# Designing a minibinder against a transcriptional regulator

The binder covers a surface of a transcriptional regulator where helices and loops present leucines and a methionine among positively charged lysines and arginines. Every structure and outcome here is computed, and none rests on a binding measurement.

Target sequence: MIEKASDATARSRWAPAPDQLPGDLTELTGPTQGTVVLPLHLAWSGLRAFDLGDEKLLLGMYRIVLLNGRREDYTCYLDAAQLIAHWPILRKMLGRGVRTVWEDRFAQLQPAAAA

Starting binder, 75 residues: SNLFQEKMKKKTLLTLDLILMIMKNAKEDEDDDELERKFEKVDEIVNEEDSFEEMKKVVGDDKAMMKLLKKKLNQ

The predicted pose of the binder on its target:
Amino acid sequence: MIEKASDATARSRWAPAPDQLPGDLTELTGPTQGTVVLPLHLAWSGLRAFDLGDEKLLLGMYRIVLLNGRREDYTCYLDAAQLIAHWPILRKMLGRGVRTVWEDRFAQLQPAAAA
Amino acid sequence: SNLFQEKMKKKTLLTLDLILMIMKNAKEDEDDDELERKFEKVDEIVNEEDSFEEMKKVVGDDKAMMKLLKKKLNQ
């Protein structure tokens, strides 16, 4: 009887250390199409294979990586253009801690400024 | 293993549908902590067998899905 995924979710909603974020969004050169298989440390108890042609699965994978990942995961699995394009939705799915760290670092992610 | 992954895919897609519906209906002043609590509750609902079967019956109707979600998340 493990505490539910809440412990992992609570840990993943906490802001990452600033040095875990990439120095620039152009470092995010992950795939933009096809099926991506996440490593076990990101997807240990759920779906591991994400068809990025499905918008919902793309959002799901991005949420997992942003909530649970570290620098290597961000650069390996996220794409800069896709992150920026989907940020208006993603930012609401991540919680204040993660959202704030990313938005403070990257002006491209601030919805009011980007409009 | 294939059957397990297909089940996980259906649960993941349902979870994402519910999260997106919560976000679409969220008021501008809704607290981020309250939204996170709602998302945690979605995971509980999706993982319970009875709730999963009930949601599967109604996922094909957006109005029914919204009604079910409001019932499960409003206190």

Each candidate is compared with the parent, the best design so far. Substitutions are always in the binder.

## The second helix and the target's arginines

What happens with Asp17 to Tyr in the first helix, plus Glu36 to Trp and Phe39 to Lys in the second?

Prediction: The candidate ranks worse. In the parent, Asp17 and Glu36 form salt bridges with target Lys56 and Arg13, while Phe39 rests on target Met93. All three change character at once, and no reliable pose emerges to separate their effects.

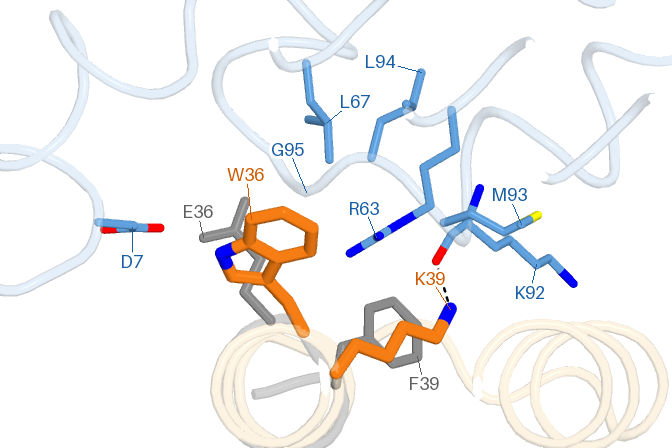
Glu36 to Trp and Phe39 to Lys near target Arg63, Lys92 and Met93, with old side chains gray, new ones orange and target residues blue. Only one of the repeated predictions is pictured each time, with dashes for its possible hydrogen bonds; only those that persist from model to model count as bonds in the text.

What about reversing a charge in the second helix, Asp32 to Lys?

Prediction: Predicted affinity decreases. Asp32 lies against target Arg96 and pairs with Arg99. The new pose is uncertain, but those arginines would plausibly repel a lysine.

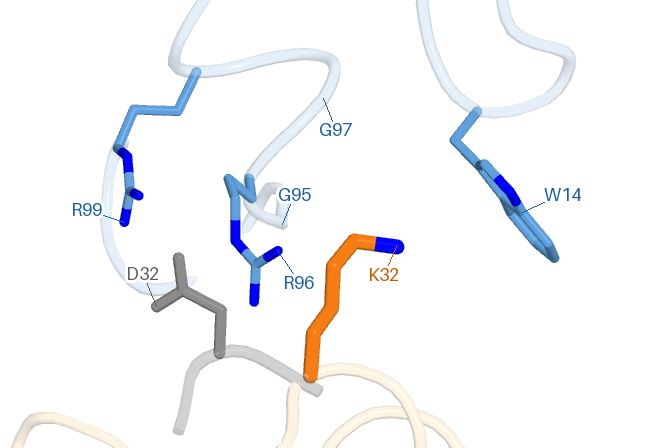
Asp32 to Lys beside target Arg96 and Arg99.

Suppose the same helix takes Asp32 to Glu and Glu40 to Leu?

Prediction: Predicted affinity increases greatly, and this becomes the parent. The longer Glu32 bridges target Arg91 as well as Arg99. Leu40 gives up a salt bridge to target Arg13 and finds no steady partner, while binder Leu16 gains contact with target Met93. Neither substitution can be credited alone.

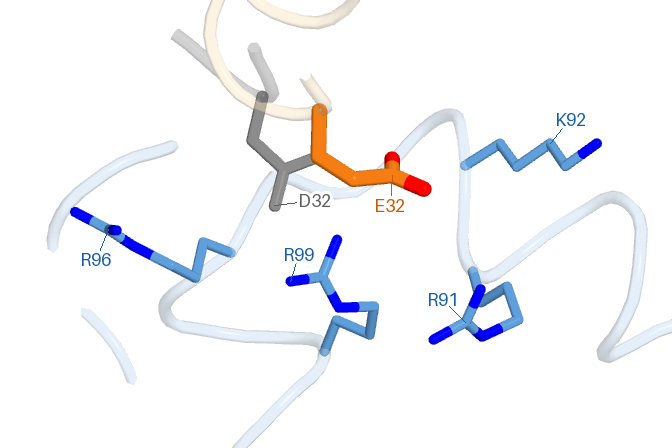
Asp32 to Glu among target Arg91, Lys92, Arg96 and Arg99.

## Gln5 and the interface along both helices

How does the binder fare with Gln5 to Phe and Ile19 to Arg in the first helix, and Asn47 to Gly in the second?

Prediction: It ranks far worse. In the parent, Gln5 hydrogen-bonds to the backbone of target Gly46, Ile19 touches target Met93, and Asn47 has no regular partner. Without a dependable pose, the lost bond, the added charge and a helix-loosening glycine all remain suspects.

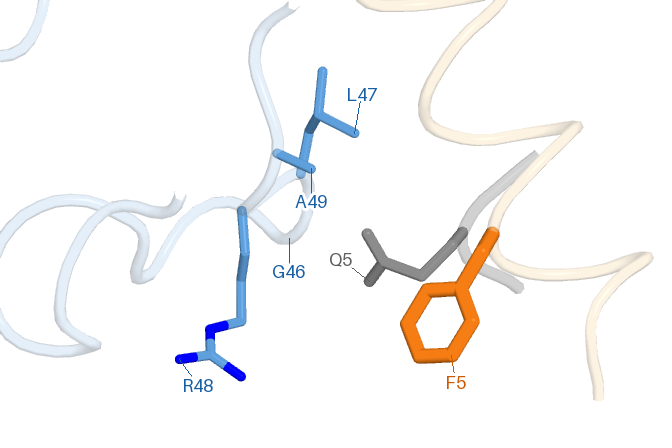
Gln5 to Phe near target Gly46 and Leu47, with the candidate laid onto the parent's pose.

What follows from Gln5 to Lys together with Asp43 to Ser in the second helix?

Prediction: The pair is predicted to impair binding. The bond to target Gly46 and Asp43's salt bridge to target Arg63 both disappear. The binder shifts, and its Met8 leaves target Gly46 and Leu47.

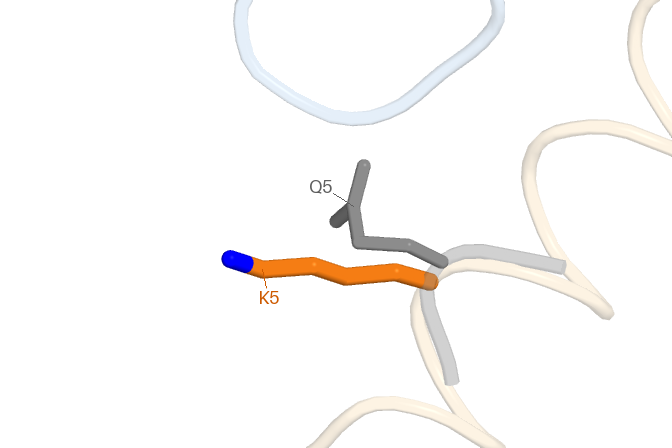
Gln5 to Lys, with the old binder laid onto the new pose.

And Glu36 to Arg, on its own?

Prediction: Predicted affinity falls sharply. Glu36 sits against target Gly95 in this parent. Arg36 keeps that contact and adds a hydrogen bond to the backbone of target Leu94, but binder Leu16 loses target Met93. Positive charge near an arginine-rich surface may cost more than the bond returns.

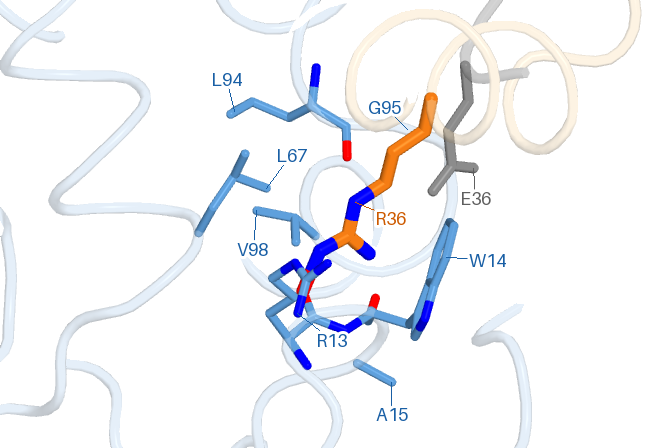
Glu36 to Arg near target Arg13, Leu94 and Gly95.

What if Gln5 to Phe comes with Leu40 to Ala and Asn47 to Tyr?

Prediction: This combination ranks much worse, and its placement is unresolved. Of the three original residues, only Gln5 steadily touches the target, which casts suspicion on that substitution without isolating it.

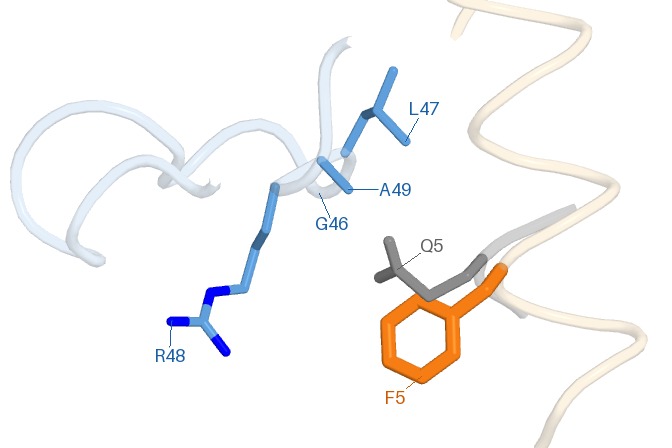
Gln5 to Phe beside target Gly46 and Leu47, with the candidate superposed on the parent's pose.

What does Gln5 to Val do alone?

Prediction: Predicted affinity decreases steeply. Valine's side chain cannot hydrogen-bond and only grazes target Gly46. Binder Met8, Leu13 and Leu16 also lose contacts, suggesting that the glutamine helps seat the first helix in this pose.

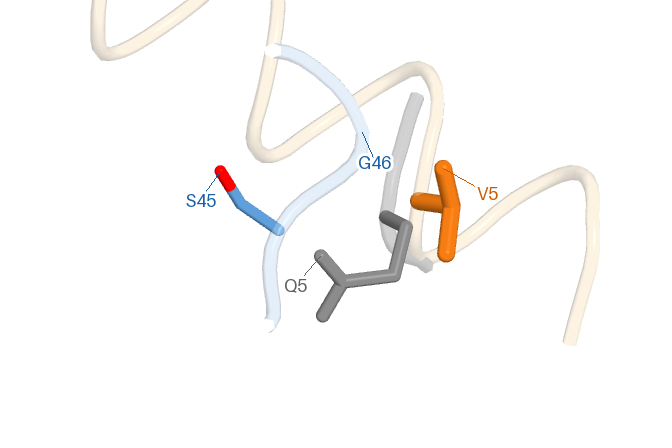
Gln5 to Val near target Ser45 and Gly46, with the old binder laid onto the new pose.

How about Asp17 to Met with Leu40 to Glu?

Prediction: These are predicted to impair binding severely. Neutral Met17 forfeits the salt bridge to target Lys56, and Glu40 merely brushes target Arg11. Binder Leu13 also comes away from target Lys56 and Leu57. Either substitution could be responsible.

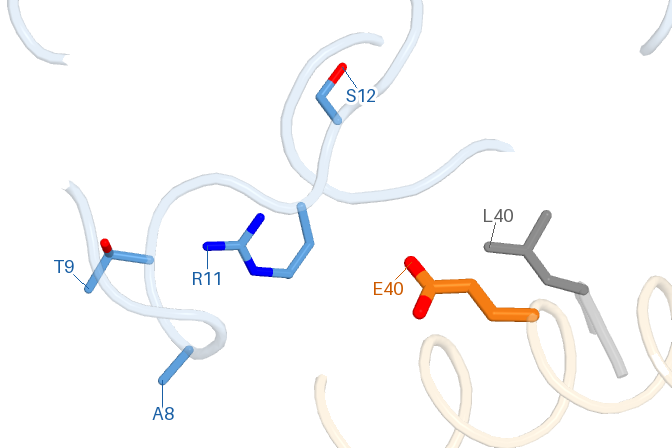
Leu40 to Glu near target Arg11 and Ser12.

Where do Met8 to Leu in the first helix, Glu32 to His and Phe39 to Tyr leave the design?

Prediction: It ranks far worse, with no trustworthy pose. Met8 covers target Gly46 and Leu47 in the parent, and Phe39 covers target Lys92 and Met93. Histidine lacks the negative charge that pairs Glu32 with the target's arginines, one possible cause among three.

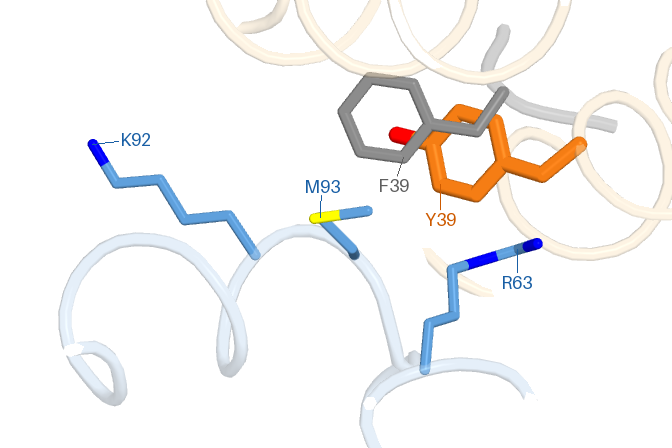
Phe39 to Tyr near target Arg63, Lys92 and Met93.

## The hydrophobic face and its surroundings

What comes of shortening a first-helix side chain, Met23 to Ala?

Prediction: Predicted affinity rises, and Ala23 is carried forward. Met23 touches target Ile89, Lys92 and Met93, whereas alanine keeps only Ile89. The binder shifts: its Leu16 reaches target Leu57 and its Leu20 reaches Leu59 and Met93, though Met8 loses its contacts. The smaller residue may let the helix settle differently.

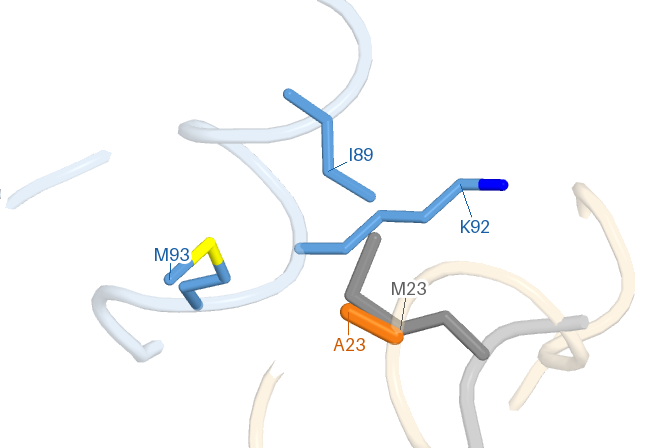
Met23 to Ala beside target Ile89, Lys92 and Met93.

And enlarging one in the same helix, Leu16 to Phe?

Prediction: The candidate ranks much worse. Leucine touches target Leu57 and Gly60, and the ring adds Leu47, Phe50, Lys56 and Ile64. Binder Leu20 loses target Met93, but the contacts do not readily explain so large a drop.

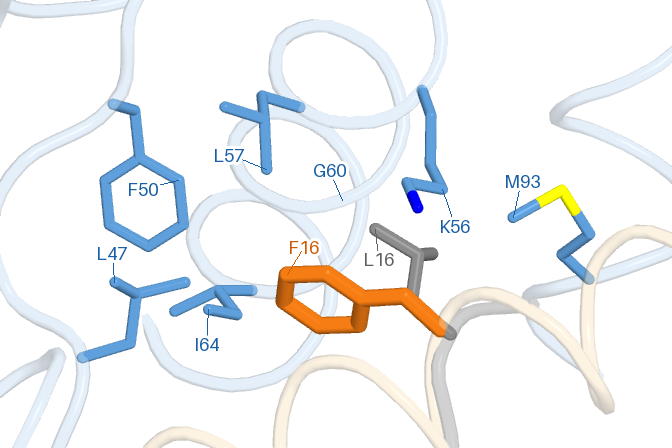
Leu16 to Phe among target Leu47, Phe50, Leu57, Gly60 and Ile64.

What is the effect of Lys9 to Ile in the first helix with Asp43 to Glu?

Prediction: Predicted affinity falls. Lys9 rests on target Leu47, while Ile9 only skims it and Gly46. Glu43 gains a salt bridge to target Arg63, which Asp43 lacks in this parent. However, binder Ala23 leaves target Ile89, and binder Lys72 approaches the like-charged target Lys56, which may offset the gain.

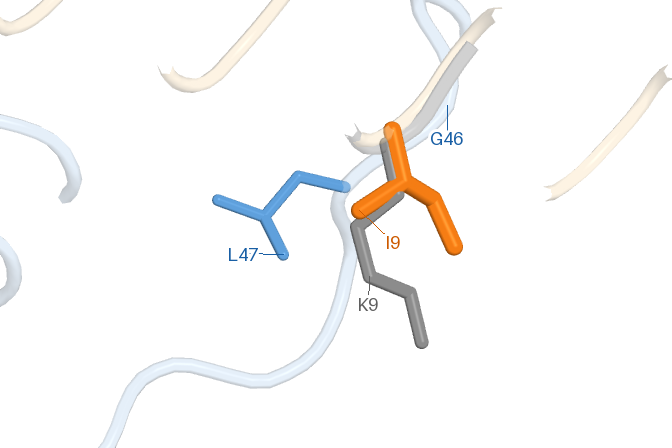
Lys9 to Ile beside target Gly46 and Leu47.

Suppose Leu16 to Phe accompanies Phe39 to Ile and, in the fourth helix, Asp62 to Asn?

Prediction: Predicted affinity decreases markedly. Phe16 makes the same broad contacts, but Ile39 retains only target Met93, losing Lys92. Binder Glu32 packs less against the target's arginines, and position 62 has no steady partner either way.

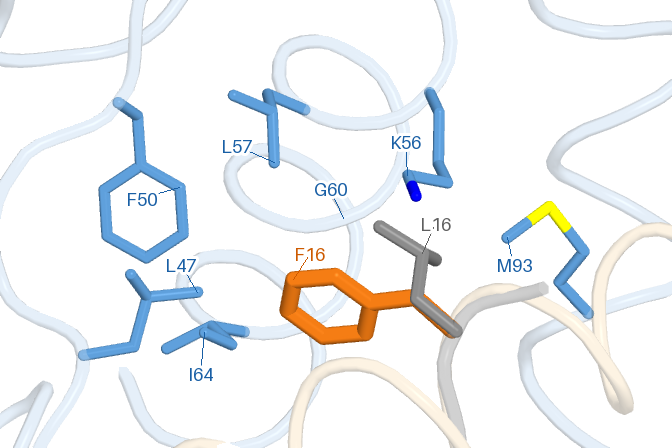
Leu16 to Phe near target Phe50, Leu57, Ile64 and Met93.

What about Lys10 to Gln, in the first helix?

Prediction: It ranks worse. Neither side chain touches the target consistently, so the contacts offer no explanation.

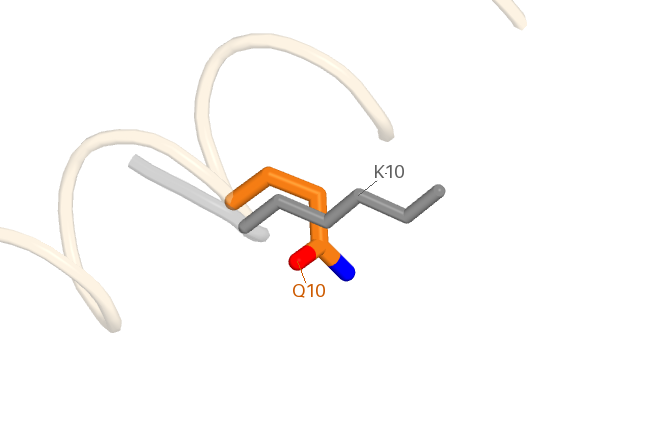
Lys10 to Gln, with no target residue close enough to draw.

How do Lys9 to Ile, Leu16 to Phe and Glu32 to Asp perform together?

Prediction: They are predicted to improve binding, and all three enter the parent. Ile9 now sits against target Gly46 as well as Leu47, and Phe16 again spreads from target Leu47 to Ile64. Asp32 keeps the salt bridges to target Arg96 and Arg99 that Glu32 makes in the preceding parent, and binder Leu35 gains target Lys92. Since Phe16 alone ranks much worse, the benefit appears to depend on the accompanying substitutions.

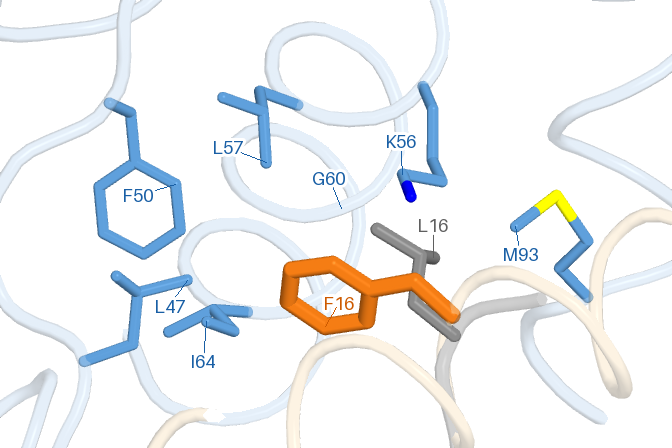
Leu16 to Phe against target Leu47, Phe50, Lys56, Leu57, Gly60 and Ile64.

What does Phe39 to Ile do by itself?

Prediction: Predicted affinity falls a long way. The ring lies against target Lys92 and Met93, which the shorter, branched isoleucine hardly reaches. Binder Asp31 and Asp32 also lose salt bridges to target Arg96, so the ring may help position the acidic cluster.

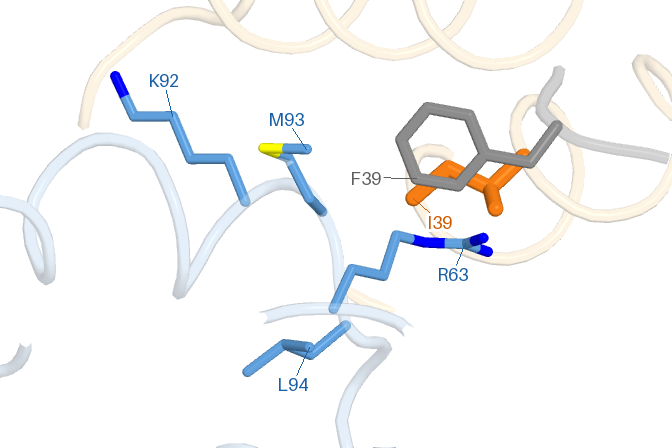
Phe39 to Ile near target Arg63, Lys92 and Met93.

## What this target wants

The best design carries Ile9, Phe16, Ala23 and Leu40, with Asp32 restored. It ranks far better than the start, and its interface is predicted with confidence.

Final sequence: SNLFQEKMIKKTLLTFDLILMIAKNAKEDEDDDELERKFLKVDEIVNEEDSFEEMKKVVGDDKAMMKLLKKKLNQ

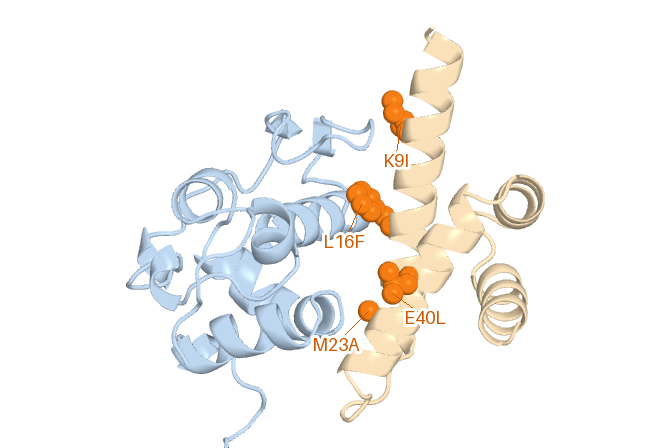
The final complex, with the target pale blue, the binder pale orange and side chains that differ from the start as orange spheres.

The predictions favor a largely hydrophobic first helix. Binder Ile9, Thr12 and Leu13 cover target Leu47, Phe16 lies over target Leu57 and Gly60, and Ile19, Leu20 and a small Ala23 meet the patch around target Ile89 and Met93. Phe16 is favored only alongside Ile9 and Asp32. In the second helix, Phe39 is preferred against target Lys92 and Met93.

They also favor acids opposite the target's positive charges: binder Asp17 at target Lys56, and Asp31, Asp32 and Asp33 around target Arg96, with Asp32 also reaching Arg99. Keep binder Gln5 and Lys10, although neither holds a steady contact in the final model. Avoid positive charge at binder positions 32 and 36, isoleucine at 39, and the assumption that more contacts mean higher predicted affinity.